Client: The target is the PqqD family peptide modification chaperone from Vagococcus.

Target sequence: MEETNDFLNVVYQITPDLEHFVNEEGLVVIAKPQNHWIQRFFRKIYIKIPEAVYMTLDDYGSFIMKQVDGKKTVSQIGEALAAEYEEAGVHLYERLELYMTHLEVNEKWIQPIGRMK

Starting minibinder: MTWEELEREVERLKERYVREHGVWLDHRVLSNGYVYLLDVLLADEDGNLAPHMHFMEYSLEEVLEKLKETAEEFIREVEEARRQ

The predicted pose of the binder on its target:
């Protein structure tokens, strides 16, 4: 087992009860009935909040979410990204860290369940 | 480009989009100095949302370009729908 820094060893799972599916284009779609940013946005502009709010991820986000399985470490997800996107390059893990941290902290779509050594 | 320049330009666009098209925009930009995550909300007067996506860019200039591209695409769709 390879020892790495703290982030690369984290294992994530998709937040329990998060409603999501893959659309016909192969993209992950998130149902977010309690998105505070969207709620504040509509409240600020005085427009009726839609009954359903969906967020469709792009290819990158969809790939990441599909890799989150409660088993793979961040390092393993990064390896999968490098294999899928040949231009991943120097900033692969910087991009991954920013994105996964955003998914965990701001969106709350994923959560850590442990660290591997 | 600086963060201040980006925010000033985006605020100018937000005001223009509302005034000229009845389209509201909000945004979030996060960065670690190497990569920028752009998140955009766009809605029309009827509360229809543009498709909501994360964009990963490598400069503030690219962030601004992507924000404008996304907003203008939505505006075209809104304007076309109004012609029916």
């Amino acid at each position: 087992m390879e020892e790495t820094n703290d982030f690369l060893n984290v294992v994530y799972q998709i937040t329990p009860d998060l409603e999501h599916f893959v659309n016909e284009e192969g993209l992950v779609v998130i149902a977010k009935p309690q998105n505070h940013w969207i709620q504040r946005f509509f409240r600020k502009i005085y427009i009726k909040i839609p009954e359903a709010v969906y967020m469709t991820l792009d290819d990158y986000g969809s790939f990441i979410m599909k890799q989150v399985d409660g088993k793979k470490t961040v390092s393993q997800i990064g390896e999968a990204l490098a294999a899928e996107y040949e231009e991943a390059g120097v900033h692969l893990y910087e991009r991954l860290e920013l994105y996964m941290t955003h998914l965990e902290v701001n969106e709350k779509w994923i959560q850590p369940i442990g660290r591997m050594k | 480009m600086t963060w201040e320049e980006l925010e000033r330009e985006v605020e100018r666009l937000k005001e223009r989009y509302v005034r000229e098209h009845g389209v509201w925009l909000d945004h979030r930009v996060l960065s670690n100095g190497y990569v920028y995550l752009l998140d955009v909300l766009l809605a029309d007067e009827d509360g229809n949302l543009a498709p909501h996506m994360h964009f990963m860019e490598y400069s503030l200039e690219e962030v601004l370009e992507k924000l404008k591209e996304t907003a203008e695409e939505f505006i075209r769709e809104v304007e076309e729908a109004r012609r029916q």

Consultant: All structures and outcomes here come from computational predictions of the interface, not from measurements.

Client: What do the binder mutations Asp26→Gln, Tyr34→Trp and His52→Trp do in the first round?

Consultant: They give a large predicted loss, so the starting design remains the baseline. Asp26 hydrogen-bonds to target Trp37, His52 also touches that ring, and Tyr34 rests against target His91 and Glu94. The variant cannot be placed reliably, leaving the culprit unknown.

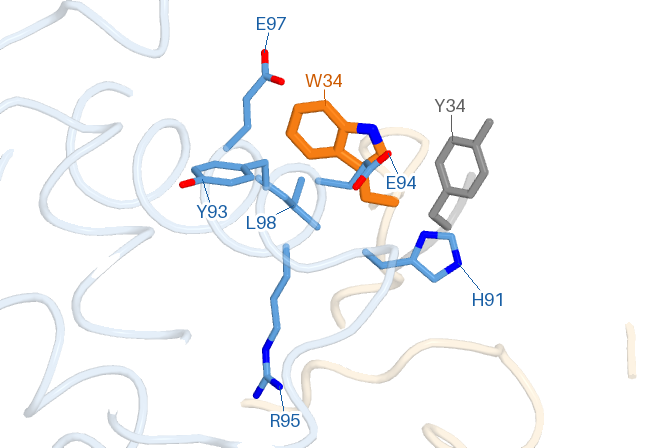
Tyr34→Trp overlaid on the earlier pose near target His91 and Glu94, with the old side chain gray, the new one orange and target residues blue. In every panel, a dashed line is a polar contact in that particular model; the text follows the consensus of the predictions, so the two can differ.

Client: What about Asp39→Glu, Leu41→Glu and Glu45→Val?

Consultant: Predicted affinity falls steeply, and no dependable complex emerges. Leu41, on the binder's second strand, lies against target Trp37, Ile38 and Phe41. A charge probably suits that hydrophobic patch poorly, though the other mutations may contribute.

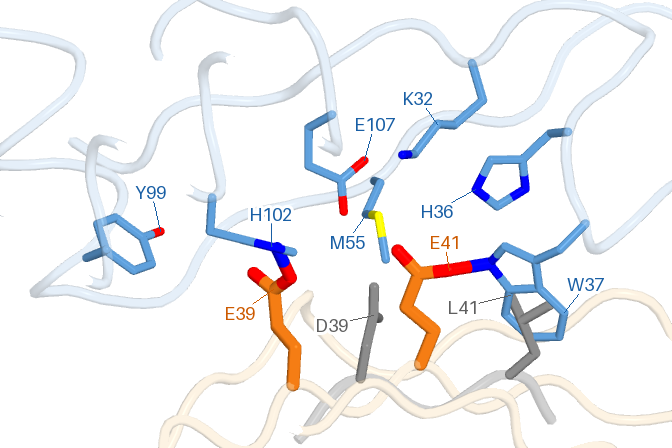
Leu41→Glu and Asp39→Glu, with target Trp37, His102 and Glu107.

Client: And Leu25→Arg alone?

Consultant: It is a far poorer predicted binder, with no trustworthy pose. Leu25, on the first strand, only grazes target Phe41, so its contacts don't explain the result.

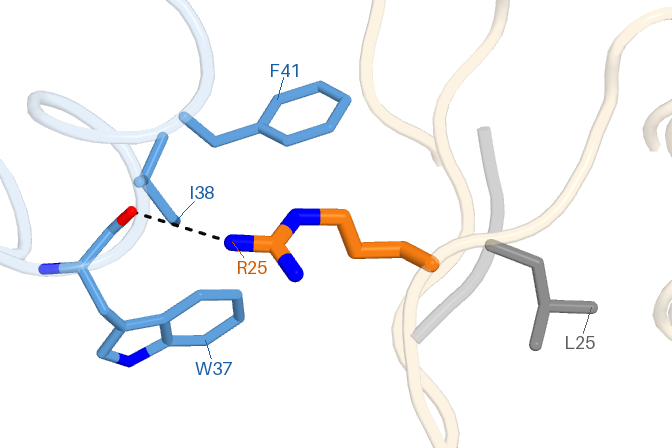
Leu25→Arg, with target Trp37, Ile38 and Phe41.

Client: How do Tyr34→Asn, Val35→Phe and His54→Phe fare?

Consultant: They are predicted to boost binding and become the baseline. In a binder loop, Asn34 gains a hydrogen bond to target Glu94, while Phe35 covers target His91, Glu94 and Arg95, where valine met Arg95 and Leu98. On the third strand, Phe54 gives up histidine's hydrogen bonds but nestles among target Tyr99, His102, Leu103 and Trp109. That largely aromatic pocket plausibly welcomes a nonpolar ring, but no mutation can be credited individually.

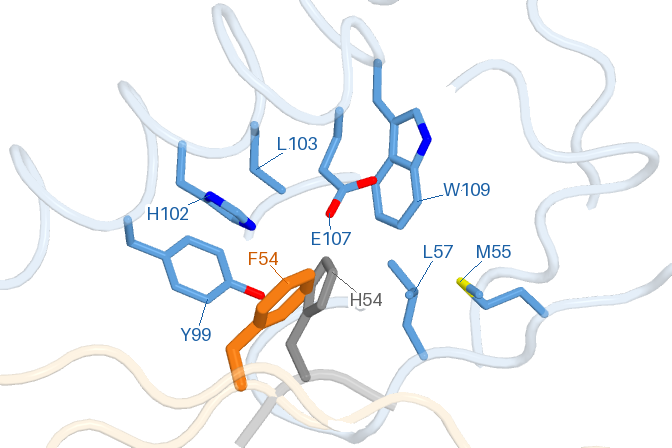
His54→Phe, with target Tyr99, His102, Leu103 and Trp109.

Client: What happens with Arg28→Glu?

Consultant: On this baseline, it is predicted to be very damaging. Arg28, on the first strand, lies on target Trp37 and forms a salt bridge with Glu107. Glutamate loses the bridge and most of the ring contact, and binder Asp26 loses its hydrogen bond to Trp37, which may compound the harm.

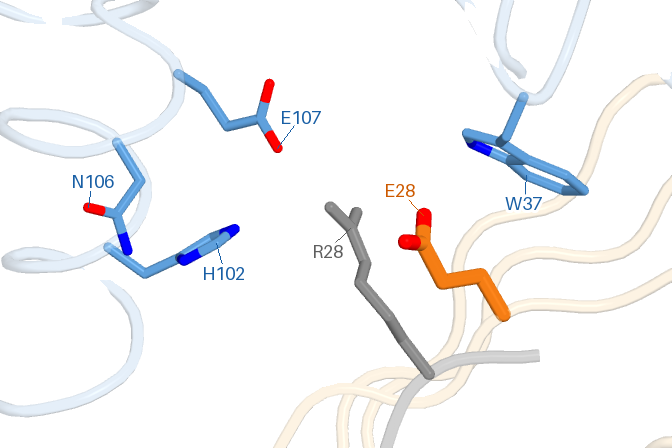
Arg28→Glu, with target Trp37 and Glu107.

Client: And Leu25→Met, Arg28→Lys and Leu41→Ile?

Consultant: Predicted affinity drops sharply. Met25 and Ile41 keep the same target neighbors, but Lys28 lacks the salt bridge. The Asp26 hydrogen bond disappears again, as does a backbone bond from binder His52 to target Asp58. Even conservative changes can apparently disturb the fit.

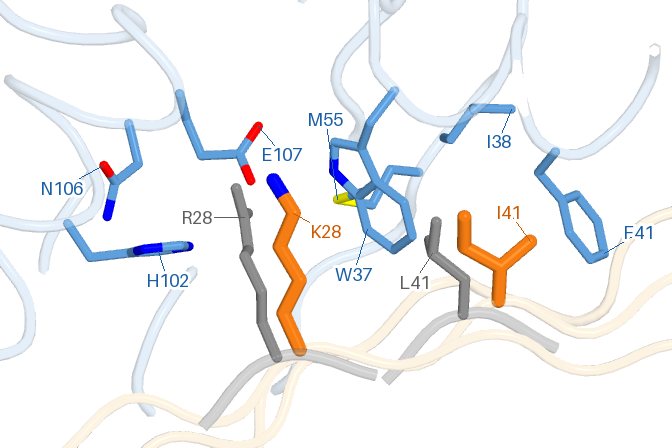
Leu41→Ile and Arg28→Lys, with target Trp37, Phe41 and Glu107.

Client: What comes of Arg28→Ser, Glu45→Ile and Pro51→Val?

Consultant: A large predicted loss, without a reliable pose. Serine is probably too short to replace arginine's contacts. Loop residues Glu45 and Pro51 hardly reach the target, but their mutations cannot be cleared of blame.

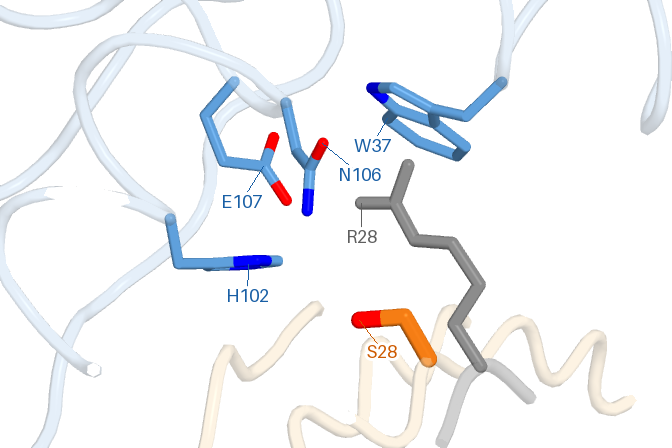
Arg28→Ser, with target Trp37 and Glu107.

Client: How about Arg28→Tyr, Phe35→Asn and Glu45→Arg?

Consultant: They are predicted to diminish binding greatly. Tyr28 leaves target Trp37 and Glu107 for His102 and Asn106, Asn35 trades broad packing for a hydrogen bond to target Glu94, and Arg45 stays peripheral. Binder Asp26 also loses its hydrogen bond, so several causes are possible.

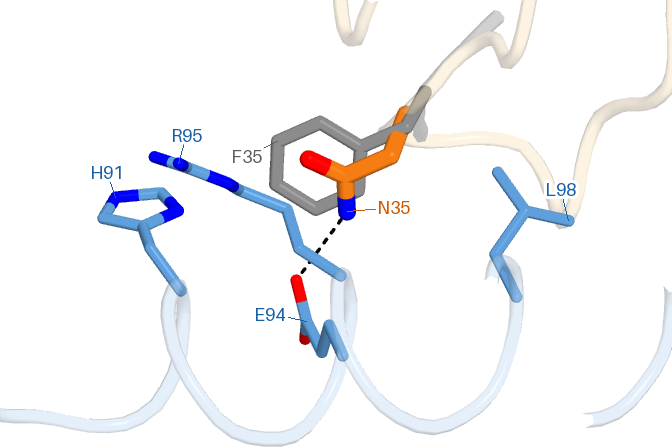
Phe35→Asn, with target His91, Glu94 and Arg95.

Client: What does Met56→Pro do?

Consultant: Predicted affinity rises, and proline joins the baseline. This loop residue keeps methionine's contacts with target Arg95 and Leu98, adds Tyr99, and hydrogen-bonds to Arg95 through its backbone. Binder Pro51 also gains a backbone bond with target Thr56. Proline's rigidity may favor a better alignment of the neighboring strand.

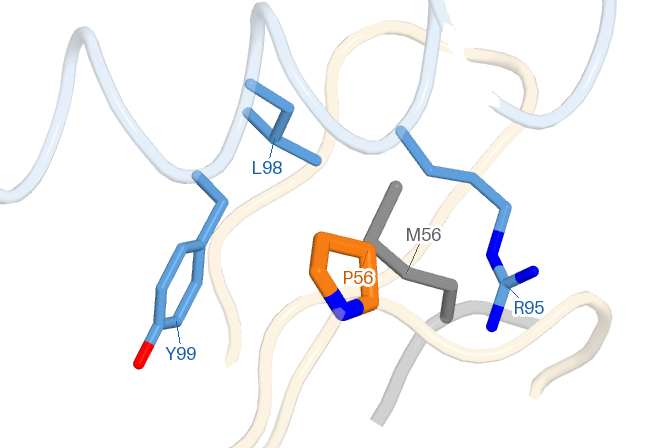
Met56→Pro, with target Arg95, Leu98 and Tyr99.

Client: And Pro56→Glu?

Consultant: That makes a much poorer predicted binder. Glutamate forms a salt bridge with target Arg95 but loses the backbone bond and the packing against Leu98 and Tyr99. Shape seems to matter more here than charge pairing.

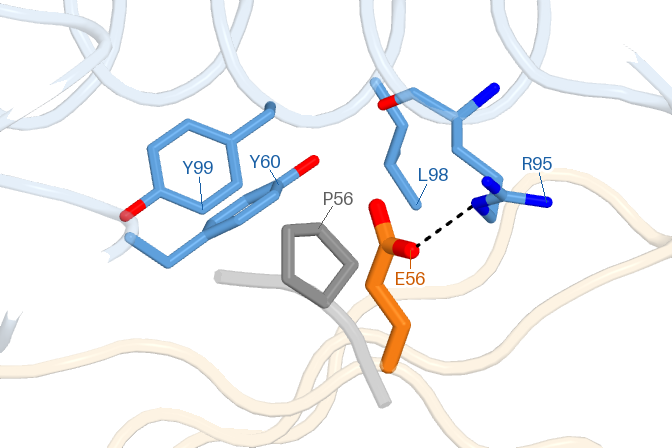
Pro56→Glu, with target Arg95, Leu98 and Tyr99.

Client: What about Met53→Arg?

Consultant: It is predicted to be highly damaging. In this baseline, Met53 fills the target pocket of Tyr99, His102 and Trp109 that binder Phe54 once occupied, suggesting the third strand has shifted. Its backbone also pairs with target Thr56 and Asp58. Arginine loses all this and merely brushes Asp58, perhaps because burying its charge is costly.

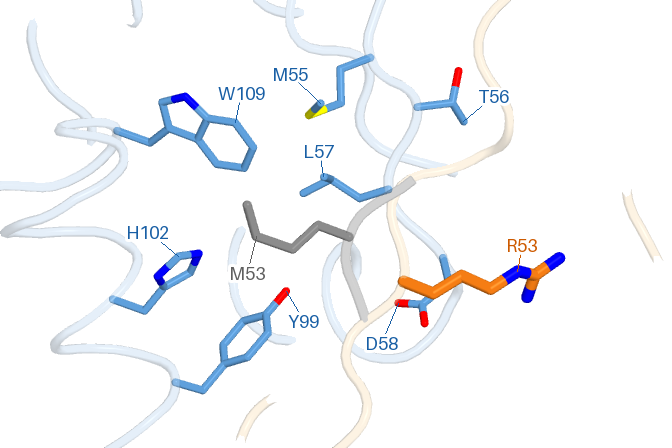
Met53→Arg, with target Asp58, Tyr99, His102 and Trp109.

Client: How does Arg28→Tyr do by itself?

Consultant: It is predicted to be tolerated, with no real change, so the baseline keeps arginine. Tyrosine retains contact with target Trp37 without the salt bridge, suggesting the bridge is dispensable here.

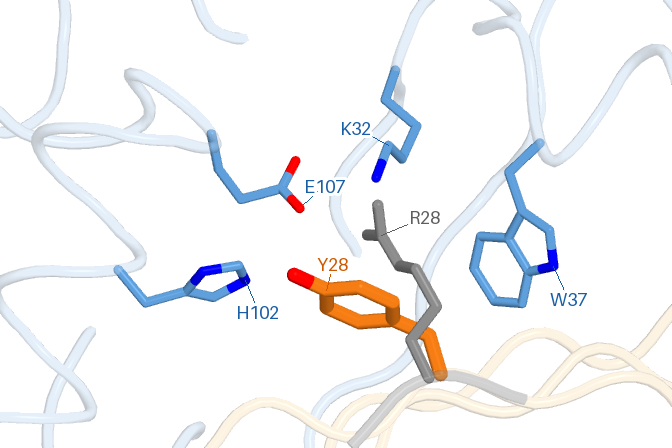
Arg28→Tyr, with target Lys32, Trp37 and Glu107.

Client: And Arg28→Glu on the present baseline?

Consultant: This time it is predicted to be advantageous, and it is carried forward. Arginine now sits near target Lys32, a like charge, and glutamate may relieve that repulsion. Unlike in the earlier round, it stays against target Trp37, and binder Asp26 keeps its hydrogen bond. A mutation's effect can depend on the design around it.

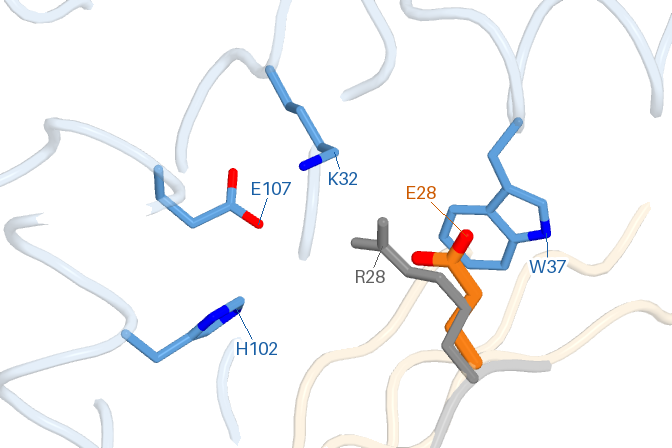
Arg28→Glu, with target Lys32, Trp37 and Glu107.

Client: What follows from Leu25→Phe?

Consultant: Predicted affinity is essentially unchanged, and leucine stays. Either side chain only skims target Phe41, so the ring seems to add little.

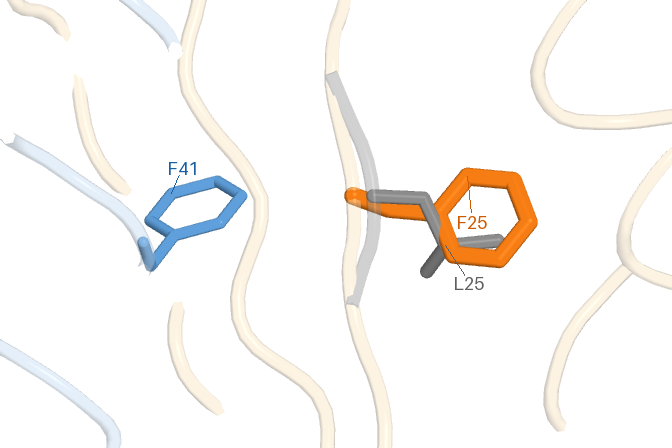
Leu25→Phe, with target Phe41.

Client: And Phe54→Tyr?

Consultant: It is predicted to be neutral and is not adopted. Both rings lean on target Asp58, outside the pocket, and the hydroxyl finds no new partner.

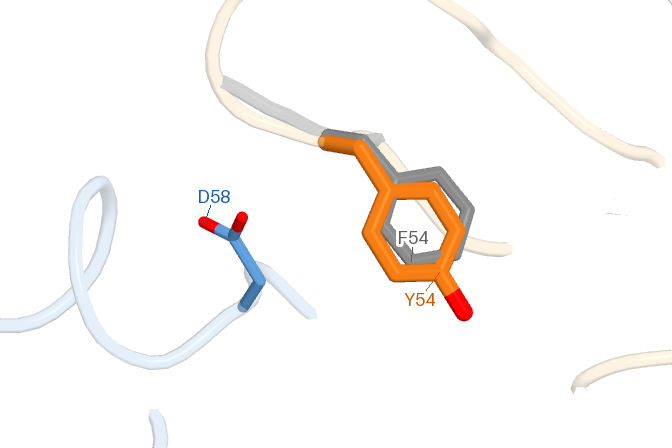
Phe54→Tyr, with target Asp58.

Client: What about Phe55→Leu?

Consultant: The predicted loss is large. Phe55, just past the third strand, contacts target Tyr60, Ile64, Leu92, Arg95, Leu96 and Tyr99. Leucine preserves the backbone hydrogen bond to target Asp58 but reaches only the tyrosines, probably leaving this hydrophobic pocket underfilled.

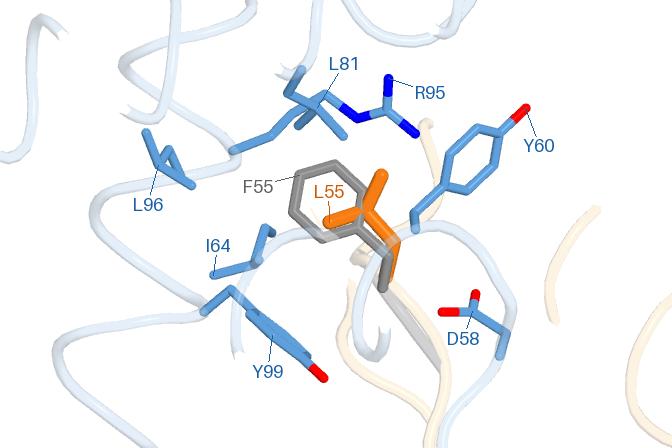
Phe55→Leu, with target Tyr60, Ile64, Leu96 and Tyr99.

Client: How do Asp26→Gly, Glu28→Met and Val40→Phe compare?

Consultant: They are predicted to diminish binding severely. Glycine loses the hydrogen bond to target Trp37 and most of the packing there and on Phe41. Met28 still meets Trp37, while Phe40 scarcely does, like valine before it. Glycine is a plausible cause, but it is not isolated, and binder Pro51 also loses its backbone bond.

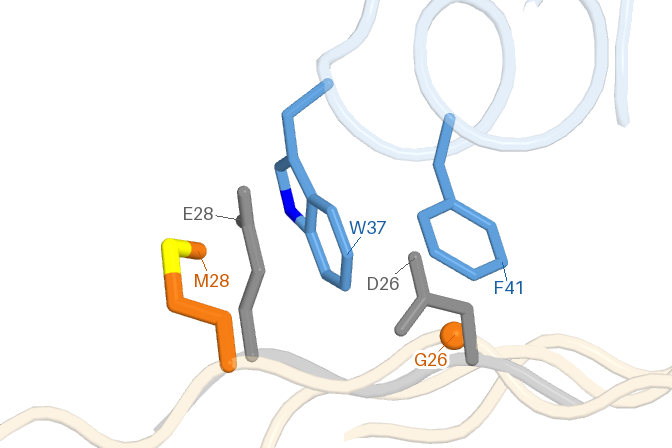
Asp26→Gly and Glu28→Met, with target Trp37 and Phe41.

Client: And His27→Gly, Met53→Trp and Pro56→Ile?

Consultant: The result is a far poorer predicted binder with no credible pose. Tryptophan may overfill Met53's pocket, and isoleucine lacks proline's backbone constraint. His27 hardly contacts the target, though glycine could loosen its strand. These effects cannot be separated.

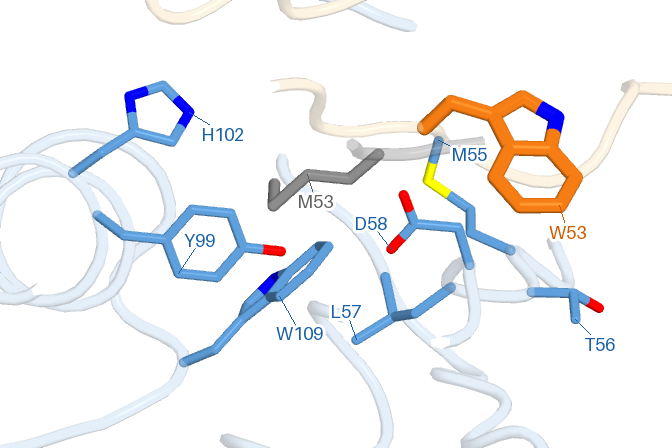
Met53→Trp, with target Leu57, Tyr99, His102 and Trp109.

Client: What do Glu28→Asp, Pro51→Tyr and Pro56→Lys give?

Consultant: Predicted affinity falls a long way, and the binder shifts position. Asp28 leaves target Trp37, Tyr51 loses the backbone pairing with target Thr56, and Lys56 bonds to the backbone of target Val90 but puts a positive charge beside Arg95. Any of these could contribute.

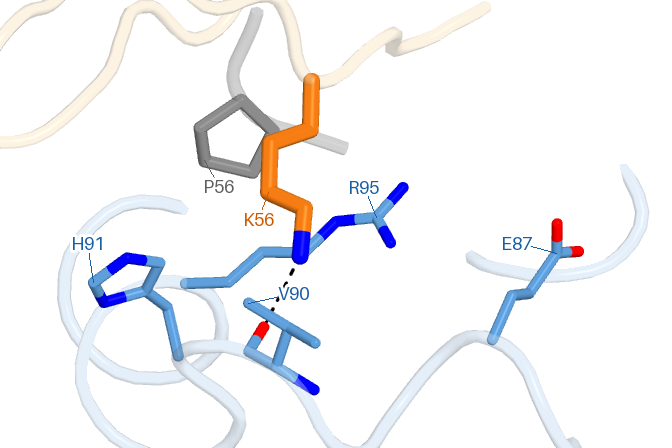
Pro56→Lys, with the old binder overlaid on the new pose near target Val90 and Arg95.

Client: Which design is best overall?

Consultant: The baseline carrying Arg28→Glu, Tyr34→Asn, Val35→Phe, His54→Phe and Met56→Pro. It is a far better predicted binder than the start, with a confidently modelled interface.

Final sequence: MTWEELEREVERLKERYVREHGVWLDHEVLSNGNFYLLDVLLADEDGNLAPHMFFPEYSLEEVLEKLKETAEEFIREVEEARRQ

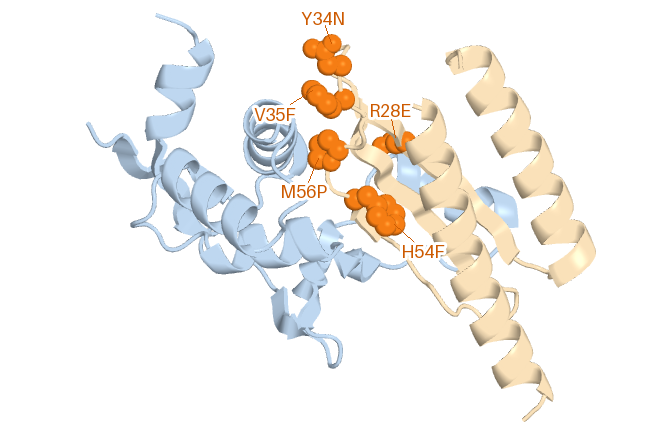
The final complex, with the target pale blue, the binder pale orange and side chains that differ from the start as orange spheres.

Client: So what does this target want from a binder?

Consultant: The predictions favor well-fitted hydrophobic side chains at the center: Met53 against target Leu57, Tyr99, His102 and Trp109, and Phe55 reaching target Ile64, Leu92 and Leu96. Around them, they favor backbone pairing with target Thr56 and Asp58, and a rigid Pro56 beside target Arg95.

At the target's Trp37 and Phe41 patch, they favor a hydrogen-bonding Asp26 and a nonpolar Leu41. Binder position 28 depends on context, with glutamate preferred once Pro56 is present. Polar Asn34 and aromatic Phe35 appear to suit the surface around target Glu94, though their gain came in combination with Phe54.

The predictions argue against arginine at binder positions 25 or 53, shrinking Phe55 to leucine, replacing Pro56, and changes that cost Asp26 its hydrogen bond.